Design review of an antibody Fv against a Carnobacterium DUF1033 domain-containing protein

Target sequence: MFQVIELQGEYEPWWFFDDWKEQISQIKTFEIFDEALIDYQKKFELLYNEFPSYQTKKQYLAAFWDDEQNEYCPECEDDIQLFHSVMLLKEYNVIE

Starting Fv, with VH and VL each numbered sequentially: VH: QVQLLESGAELARPGASVKLSCKASGYTDPVYGDQWVRQRPGQGLEWIGAIDPFFGILRYSQKFKGKATLTADTSSSTASMQLSSLASEDSAVYYCARWIKNGEYWGQGTSVTVSS VL: DIQMTQSPSSLSASLGGKVTITCKANQDIDVWLAWYQHKPGKGPRLLIYYTNKLESGISSRFSGSGSGRDYSFSISNLEPEDAATYYCLQSEYFPYTFGGGTKLEIK

Modelled complex:
């Protein structure tokens, strides 16, 4: 099973901190890799067009942001960078 | 500004092969994808296939498997389509299209005529 | 493959009028539907993507709507330059598939 996962949060998706699933906004699950890859590309394209900055890791991990769209963090008493991300995983594992 | 320039018109004999090219200028980011479309005389648009080097996508419509071969040269920003074993049914105008950041651009079309 | 049934195949309309064209998919394509304008001697031109998003530089006289399997495209306040053939394209599933096209004549 393949997962295309959309995330929003204060960390890029490739860190996989213990609470990383709290950033998930949507999961779509596919039996066929080619269908998952198409869905990943579409979501990538949407974010790629919306945000000025992006970074990728491995084959299918991507984070997008705008330096001017920060979020106030009351606990930090400061602004933090908000990341919008998409991943394609296999059995919830990074594809090499 | 971004422009897609397709190669010139082709006149071919049945059984021959032709290679069409589509070169982009004014865009250098590695994230893009190309697709190919044709229109036969008096017919609608037909999707042929797509090649997205960044995503590792290479897909064909079933009708064009074995007929069309898509390649990309990212260093020259050129996409190519080879049409093999040409027949009169392959006479058409062929278009390339590229999606990039905040845009989709289309070539002017390349006419392929296969002599009967 | 996804079959796209586009209606009507042709229509004729007056300047300043409004036309509506429909596409029906034989299965759910979510919002992954685009509308293209094609004039002889030119490449196709993207008008609407993601069902209802207007492409940059395209007049707001063009609009789209729909969901699931059923989609509509409209042109309001028709101008002479709107004479063309219009196509829907689904991009939810490979291979991408066009509708059969609608030839619009302005009388």
């Amino acid at each position: 099973m393949f997962q295309v996962i959309e995330l929003q949060g204060e960390y890029e998706p490739w860190w996989f901190f213990d609470d990383w699933k709290e950033q998930i906004s949507q999961i779509k699950t596919f039996e066929i890799f080619d269908e998952a890859l198409i869905d990943y590309q579409k979501k990538f394209e949407l974010l790629y067009n919306e945000f000025p900055s992006y970074q990728t890791k491995k084959q299918y991990l991507a984070a997008f942001w705008d330096d001017e769209q920060n979020e106030y963090c009351p606990e930090c008493e400061d602004d933090i960078q908000l990341f919008h991300s998409v991943m394609l995983l296999k059995e919830y594992n990074v594809i090499e | 500004q971004v422009q897609l320039l397709e190669s010139g018109a082709e006149l071919a004999r049945p059984g021959a092969s032709v290679k069409l090219s589509c070169k982009a200028s004014g865009y250098t980011d590695p994230v893009y994808g190309d697709q190919w479309v044709r229109q036969r005389p008096g017919q609608g648009l037909e999707w042929i296939g797509a090649i997205d080097p960044f995503f590792g996508i290479l897909r064909y419509s079933q009708k064009f498997k074995g007929k069309a071969t898509l390649t990309a040269d990212t260093s020259s920003s050129t996409a190519s389509m080879q049409l093999s074993s040409l027949a009169s049914e392959d006479s058409a105008v062929y278009y390339c299209a590229r999606w990039i950041k905040n845009g989709e651009y289309w070539g002017q079309g390349t006419s392929v005529t296969v002599s009967s | 493959d996804i079959q796209m049934t586009q209606s009507p195949s042709s229509l004729s309309a007056s300047l300043g009028g409004k036309v509506t064209i429909t596409c029906k998919a034989n299965q759910d394509i979510d919002v992954w539907l685009a509308w293209y304008q094609h004039k002889p001697g030119k490449g196709p031109r993207l008008l609407i993507y993601y069902t209802n998003k207007l492409e940059s530089g395209i007049s707001s006289r063009f609009s789209g709507s729909g969901s699931g399997r059923d989609y509509s495209f409209s042109i309001s306040n028709l101008e002479p330059e709107d004479a063309a053939t219009y196509y829907c394209l689904q991009s939810e599933y490979f291979p991408y598939t066009f509708g059969g096209g609608t030839k619009l004549e302005i009388k």

Structures are modelled, and every effect on binding is a computed judgement of the interface, not a measurement.

1. With leucine in place of both VH Val31 and VH Phe54, and serine in place of VH Asn102, the binder is predicted to be weaker than the starting design. VH Leu31 still meets target Phe44, Tyr48 and Tyr54, but VH Leu54 loses Phe44 and VH Ser102 loses Asn49. (Residues without a chain label belong to the target.) VH Asp52 also comes near Glu45, a potentially repulsive pairing.

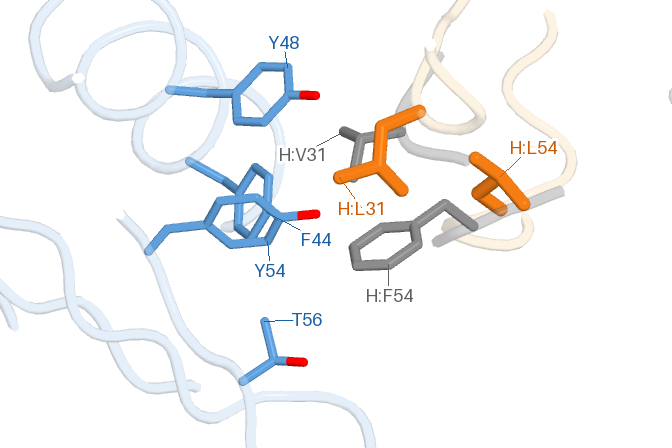
Leucines in place of VH Val31 and VH Phe54 near Phe44, Tyr48 and Tyr54, with old side chains gray, new ones orange and target residues blue. These views use one predicted model apiece and draw its polar contacts as dashes; the description keeps to bonds found in a majority of the models.

2. With leucine in place of VL Tyr50 and glutamine in place of VL Ser91, predicted affinity stays about where it was. The leucine only grazes Leu46, where tyrosine rested against it. VL residue 91 still bonds to Lys42 through its backbone, which may explain the tolerance there. The starting design remains the running best.

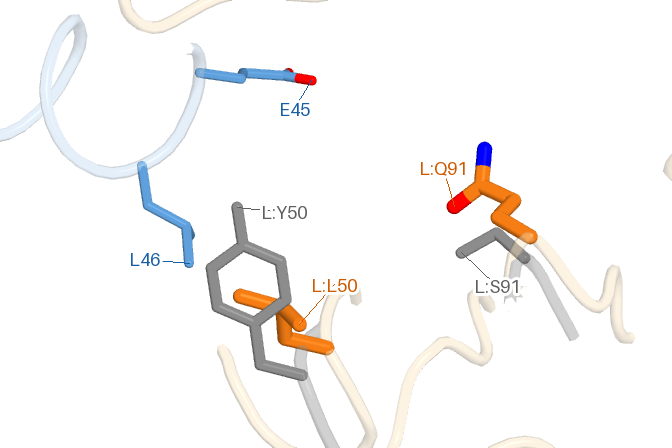
Leucine in place of VL Tyr50 and glutamine in place of VL Ser91, with Glu45 and Leu46.

3. If lysine goes in place of VH Tyr27, glutamine in place of VL Glu92 and tryptophan in place of VL Tyr96, the computed verdict is impaired binding. The hydrogen bond from VH Tyr27 to Tyr48 disappears, and the salt bridge to Lys42 becomes a neutral hydrogen bond. The tryptophan loses tyrosine's faint contact with Gln41, and VH Asp52 again approaches Glu45.

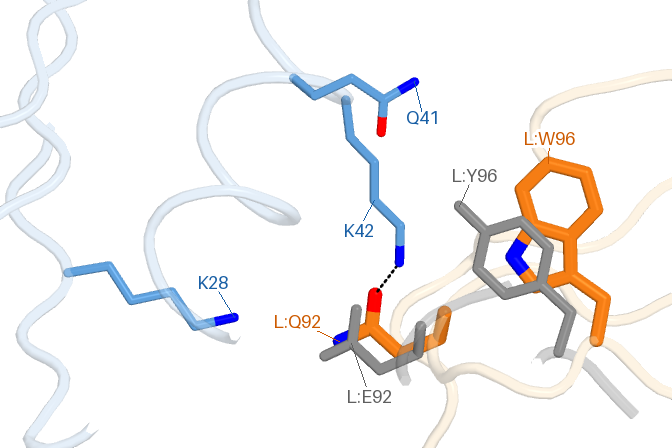
Glutamine in place of VL Glu92 and tryptophan in place of VL Tyr96, with Gln41 and Lys42.

4. Asparagine in place of VH Asp52 and tyrosine in place of VH Arg59, both in CDR-H2, are a predicted gain for binding. Asparagine hydrogen-bonds to Gln41, which aspartate only brushed, and removes a negative charge near Glu45. Together these may outweigh the loss of arginine's salt bridge to Asp34. This mutant becomes the running best.

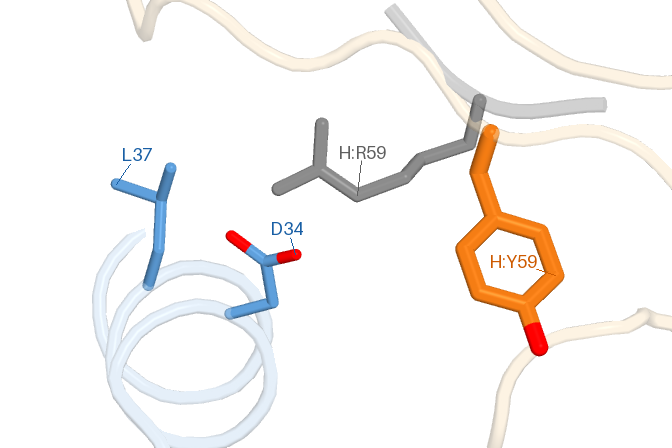
Tyrosine in place of VH Arg59, with Asp34 and Leu37.

5. The mutant with tyrosine in place of both VH Lys101 and VL Trp32 is computed to be far worse than the running best. VH Tyr101 still touches Tyr48, but lacks lysine's hydrogen bonds to the backbone of Tyr48 and Phe51. VL Tyr32 keeps Lys42 and trades Leu46 for a bond to Asp39. New VL contacts, including a salt bridge to Lys28, apparently cannot compensate.

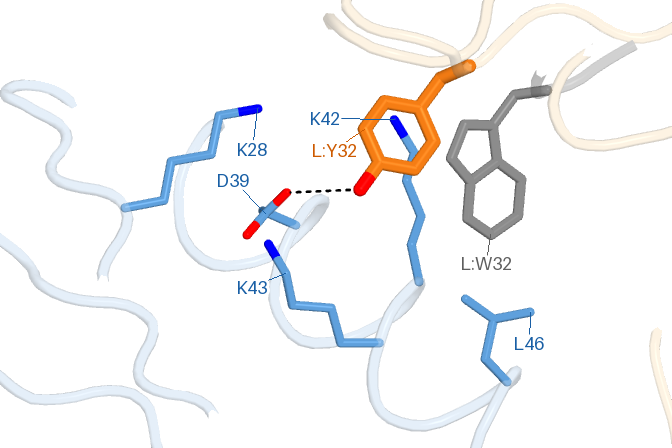
Tyrosine in place of VL Trp32, with Asp39, Lys42 and Leu46.

6. The binder with tyrosine in place of both VH Gly56 and VH Trp99, and glutamate in place of VH Asn102, is expected to bind far less avidly. VH Tyr56 merely brushes Gln59, and the smaller ring of VH Tyr99 scarcely reaches Glu45. The glutamate loses asparagine's bonds to Asn49 and may be unwelcome near the acidic Glu45.

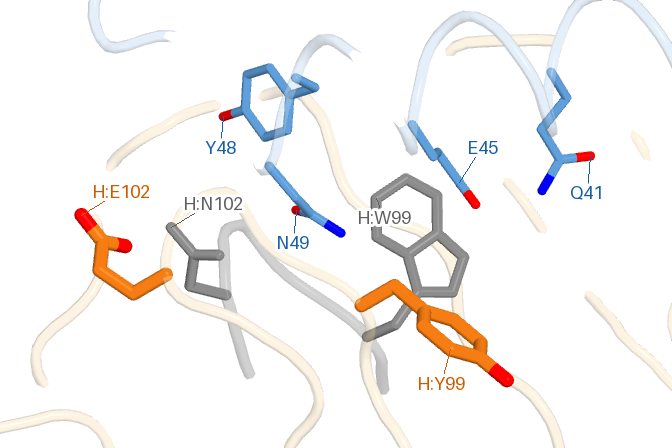
Tyrosine in place of VH Trp99 and glutamate in place of VH Asn102, with Glu45 and Asn49.

7. Carrying alanine in place of VH Asp29 and phenylalanine in place of VH Val31, the binder is predicted to be much weaker. Alanine cannot make aspartate's hydrogen bonds to Tyr48 and Tyr54. Phenylalanine keeps Phe44 and Tyr48 but exchanges Tyr54 for Glu45, suggesting that a ring fits poorly in this aromatic cluster.

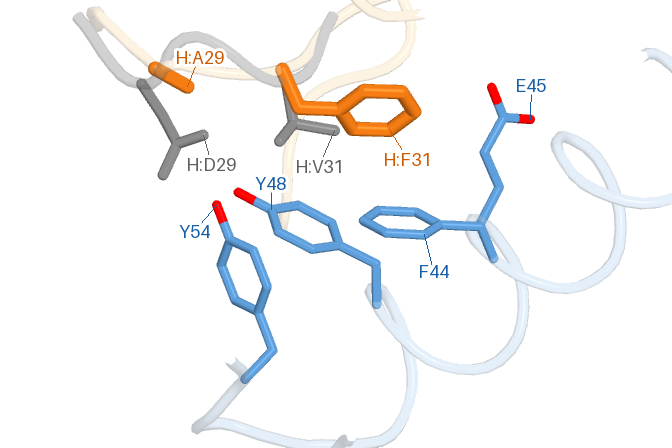
Alanine in place of VH Asp29 and phenylalanine in place of VH Val31, with Phe44, Tyr48 and Tyr54.

8. With arginine in place of VH Tyr59 and isoleucine in place of VL Val31, predicted affinity rises. Arginine restores the salt bridge to Asp34, and the longer isoleucine reaches the hydrophobic Leu46, which valine did not. VL Tyr50 also gains hydrogen bonds to Glu45 and Asn49. This mutant becomes the running best, retaining VH Asn52.

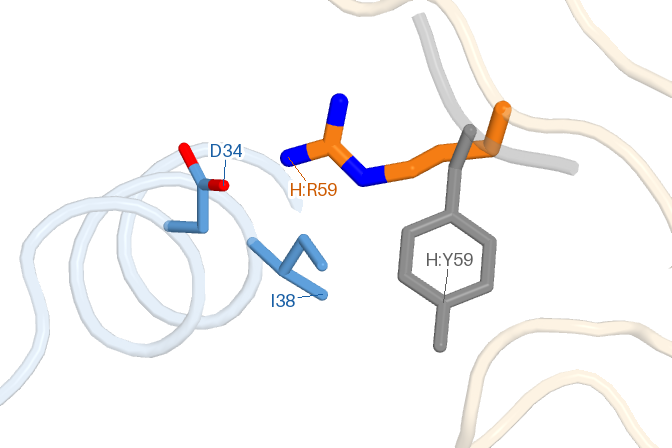
Arginine in place of VH Tyr59, with Asp34 and Ile38.

9. If lysine goes in place of VH Phe55 and phenylalanine in place of VL Tyr50, the computed verdict is severe impairment. The mutant cannot be placed reliably on the target, so its contacts are unknown. On chemical grounds, a charge seems ill suited to the patch formed by Tyr40, Gln41 and Phe44, and VL Phe50 lacks the hydroxyl for bonding to Glu45 and Asn49.

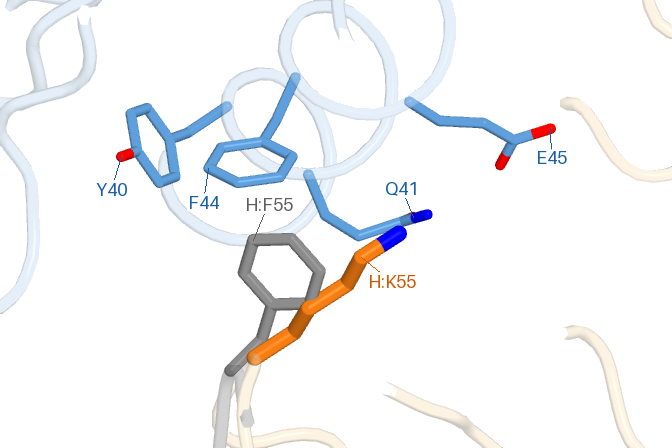
Lysine in place of VH Phe55, overlaid on the earlier design's pose, with Tyr40, Gln41 and Phe44.

10. Proline in place of VH Gly56, leucine in place of VL Trp32 and arginine in place of VL Ser91 are a predicted loss for binding. Leucine keeps Lys42 but no longer spans to Leu46, and VL Tyr50 loses its hydrogen bonds. Proline and arginine make only glancing contacts, and new backbone bonds from VH Phe55 to Gln59 and Tyr60 do not rescue the mutant.

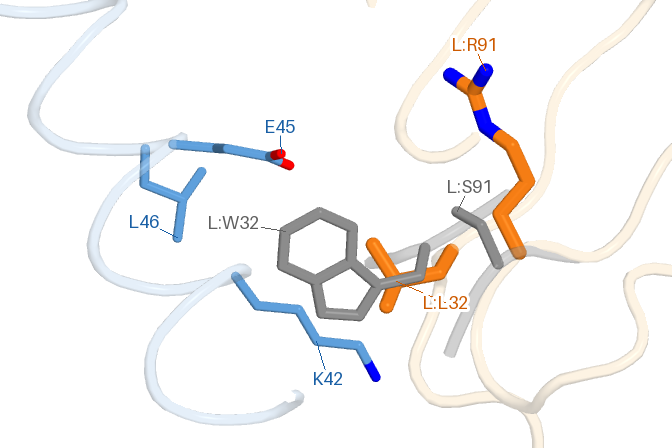
Leucine in place of VL Trp32 and arginine in place of VL Ser91, with Lys42, Glu45 and Leu46.

11. The mutant with tryptophan in place of VH Tyr27, phenylalanine in place of VH Arg59 and leucine in place of VH Lys101 is computed to be far worse. Each mutation removes a polar link: to the Tyr48 side chain, to Asp34, and to the backbone of Tyr48 and Phe51, respectively. Leucine lies against Phe44 and Tyr48, but CDR-H1 loses contacts with Tyr54.

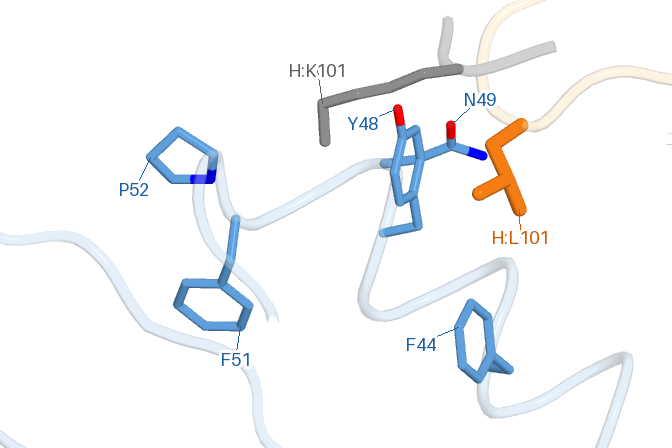
Leucine in place of VH Lys101, with Phe44, Tyr48 and Phe51.

12. The binder with alanine in place of VH Asp29, proline in place of VH Lys101 and valine in place of VL Ile31 is expected to bind far less avidly. No dependable binding arrangement emerges. The mutations remove groups that held Tyr48, Tyr54, Phe51 and Leu46, and proline may also distort CDR-H3.

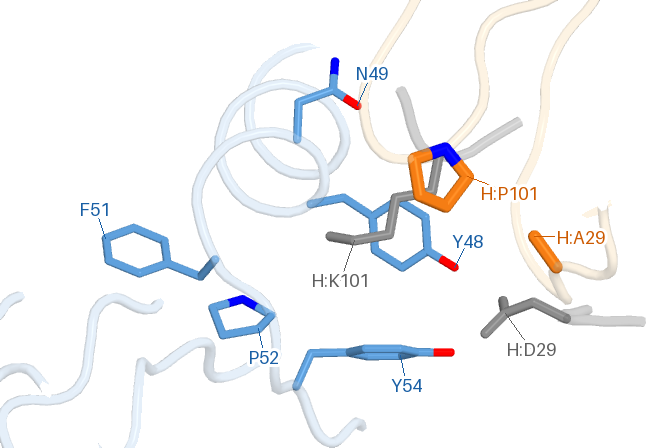
Alanine in place of VH Asp29 and proline in place of VH Lys101, with Tyr48, Phe51 and Tyr54.

13. Carrying glutamate in place of VH Gly56, methionine in place of VH Lys101 and arginine in place of VL Tyr50, the binder is predicted to be much weaker. Methionine preserves contact with Tyr48 but has no amine to bond to the target backbone. Arginine keeps only Leu46, glutamate just skims the target, and VH Asn102 loses contacts with Asn49.

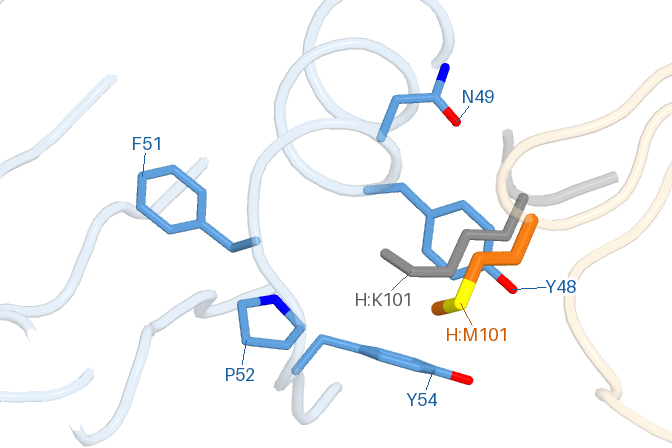
Methionine in place of VH Lys101, with Tyr48, Asn49 and Phe51.

14. With arginine in place of both VH Trp99 and VH Lys101, predicted affinity falls. VH Arg101 still donates hydrogen bonds to the target backbone, now at Tyr48 and Pro52, which may explain why the drop is milder than in other mutants at this position. VH Arg99 gives up tryptophan's contacts with Glu45 and Tyr48, and VL Tyr50 loses its bond to Glu45.

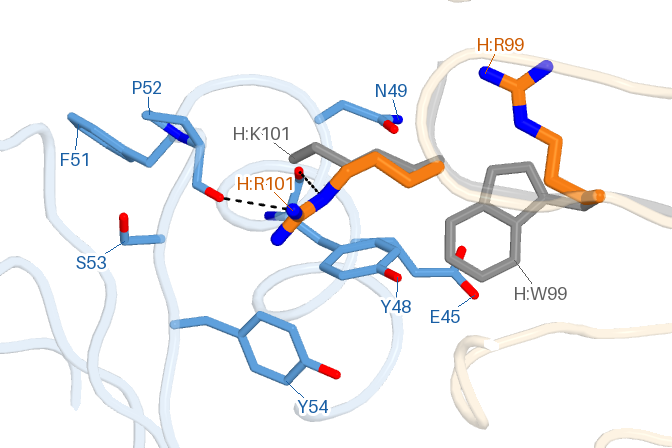
Arginines in place of VH Trp99 and VH Lys101, with Glu45, Tyr48 and Pro52.

15. If leucine goes in place of VH Phe55 and tryptophan in place of VL Tyr50, the computed verdict is a large impairment. Leucine retains Tyr40 and Gln41 but loses the aromatic contact with Phe44. Tryptophan lies against Leu46 and Asn49 without reproducing either of tyrosine's hydrogen bonds. Hydrophobic character alone seems insufficient for this pair.

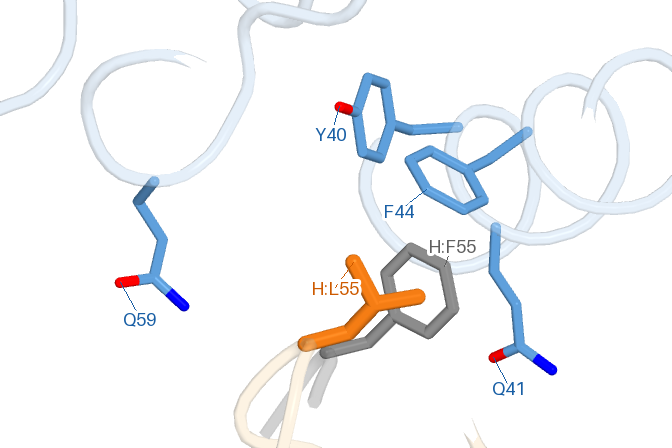
Leucine in place of VH Phe55, with Tyr40, Gln41 and Phe44.

16. Isoleucine in place of VH Val31, leucine in place of VH Asn52 and glycine in place of VH Asn102 are a predicted gain for binding. Isoleucine keeps all three aromatic partners and may fill the space better. Leucine settles against Gln41, which asparagine no longer contacts consistently in the running best. Glycine surrenders the bonds to Asn49, so these appear dispensable here. All three mutations are carried forward.

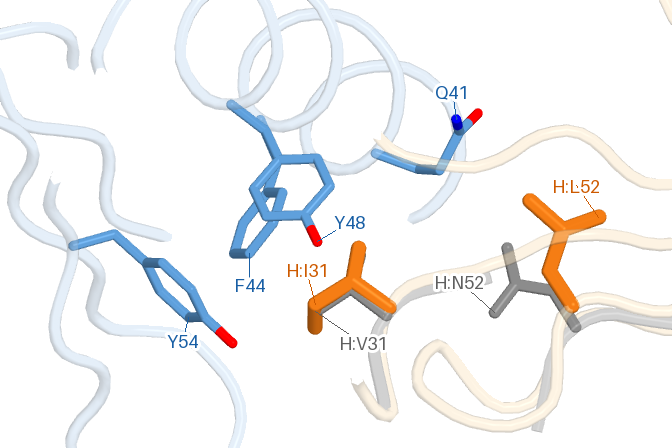
Isoleucine in place of VH Val31 and leucine in place of VH Asn52, with Gln41, Phe44, Tyr48 and Tyr54.

17. The mutant with arginine in place of both VH Ile100 and VL Tyr50, and aspartate in place of VL Glu92, is computed to be worse than the running best. Aspartate preserves the links to Lys42, but VL Arg50 forfeits the bonds to Glu45 and Asn49, and VH Arg100 finds no partner. CDR-H1 also loses bonds to Tyr48 and Tyr54, and VL Ile31 leaves Leu46.

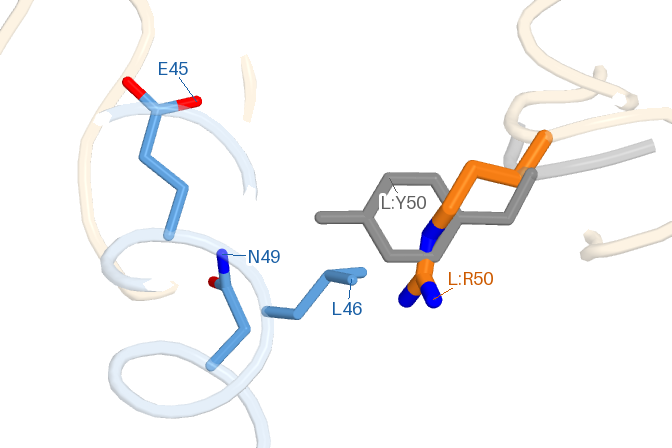
Arginine in place of VL Tyr50, with Glu45, Leu46 and Asn49.

The overall best is mutant 16, with a confidently modelled interface and predicted binding far better than the start. It differs from the start by VH Ile31, VH Leu52, VH Gly102 and VL Ile31.

Final sequence: VH: QVQLLESGAELARPGASVKLSCKASGYTDPIYGDQWVRQRPGQGLEWIGAILPFFGILRYSQKFKGKATLTADTSSSTASMQLSSLASEDSAVYYCARWIKGGEYWGQGTSVTVSS VL: DIQMTQSPSSLSASLGGKVTITCKANQDIDIWLAWYQHKPGKGPRLLIYYTNKLESGISSRFSGSGSGRDYSFSISNLEPEDAATYYCLQSEYFPYTFGGGTKLEIK

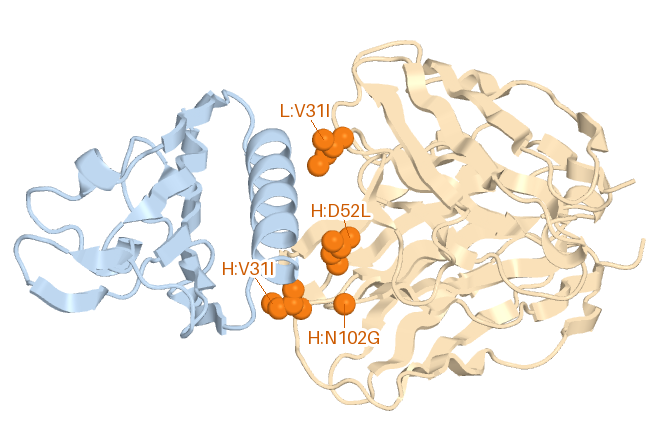
The final complex, with the target pale blue, the binder pale orange and side chains that differ from the start as orange spheres.

Because mutations always come in groups, the preference at any single position is an inference. The predictions favor covering the helical face from Asp34 to Asn49 with hydrophobic side chains: VH Ile31 against Phe44, Tyr48 and Tyr54, and VH Leu52 and VH Ile57 against Gln41. They favor aromatic rings at VH Phe54 and VH Phe55 around Phe44, and at VH Trp99 over Glu45 and Tyr48. VL Trp32 and VL Ile31 cover Leu46, and VL Phe94 meets Ile38.

They also favor specific polar partners: VH Lys101 for the backbone of Tyr48 and Phe51, VH Tyr27 and VH Asp29 for Tyr48, and VL Tyr50 for Glu45 and Asn49. An acid at VL 92 suits Lys42, and VH Arg59 suits Asp34, though that salt bridge is not essential. The predictions argue against acids near Glu45, a ring at VH 31, smaller or non-aromatic replacements for the tryptophans and phenylalanines, and any side chain at VH 101 that cannot reach the target backbone with a hydrogen bond.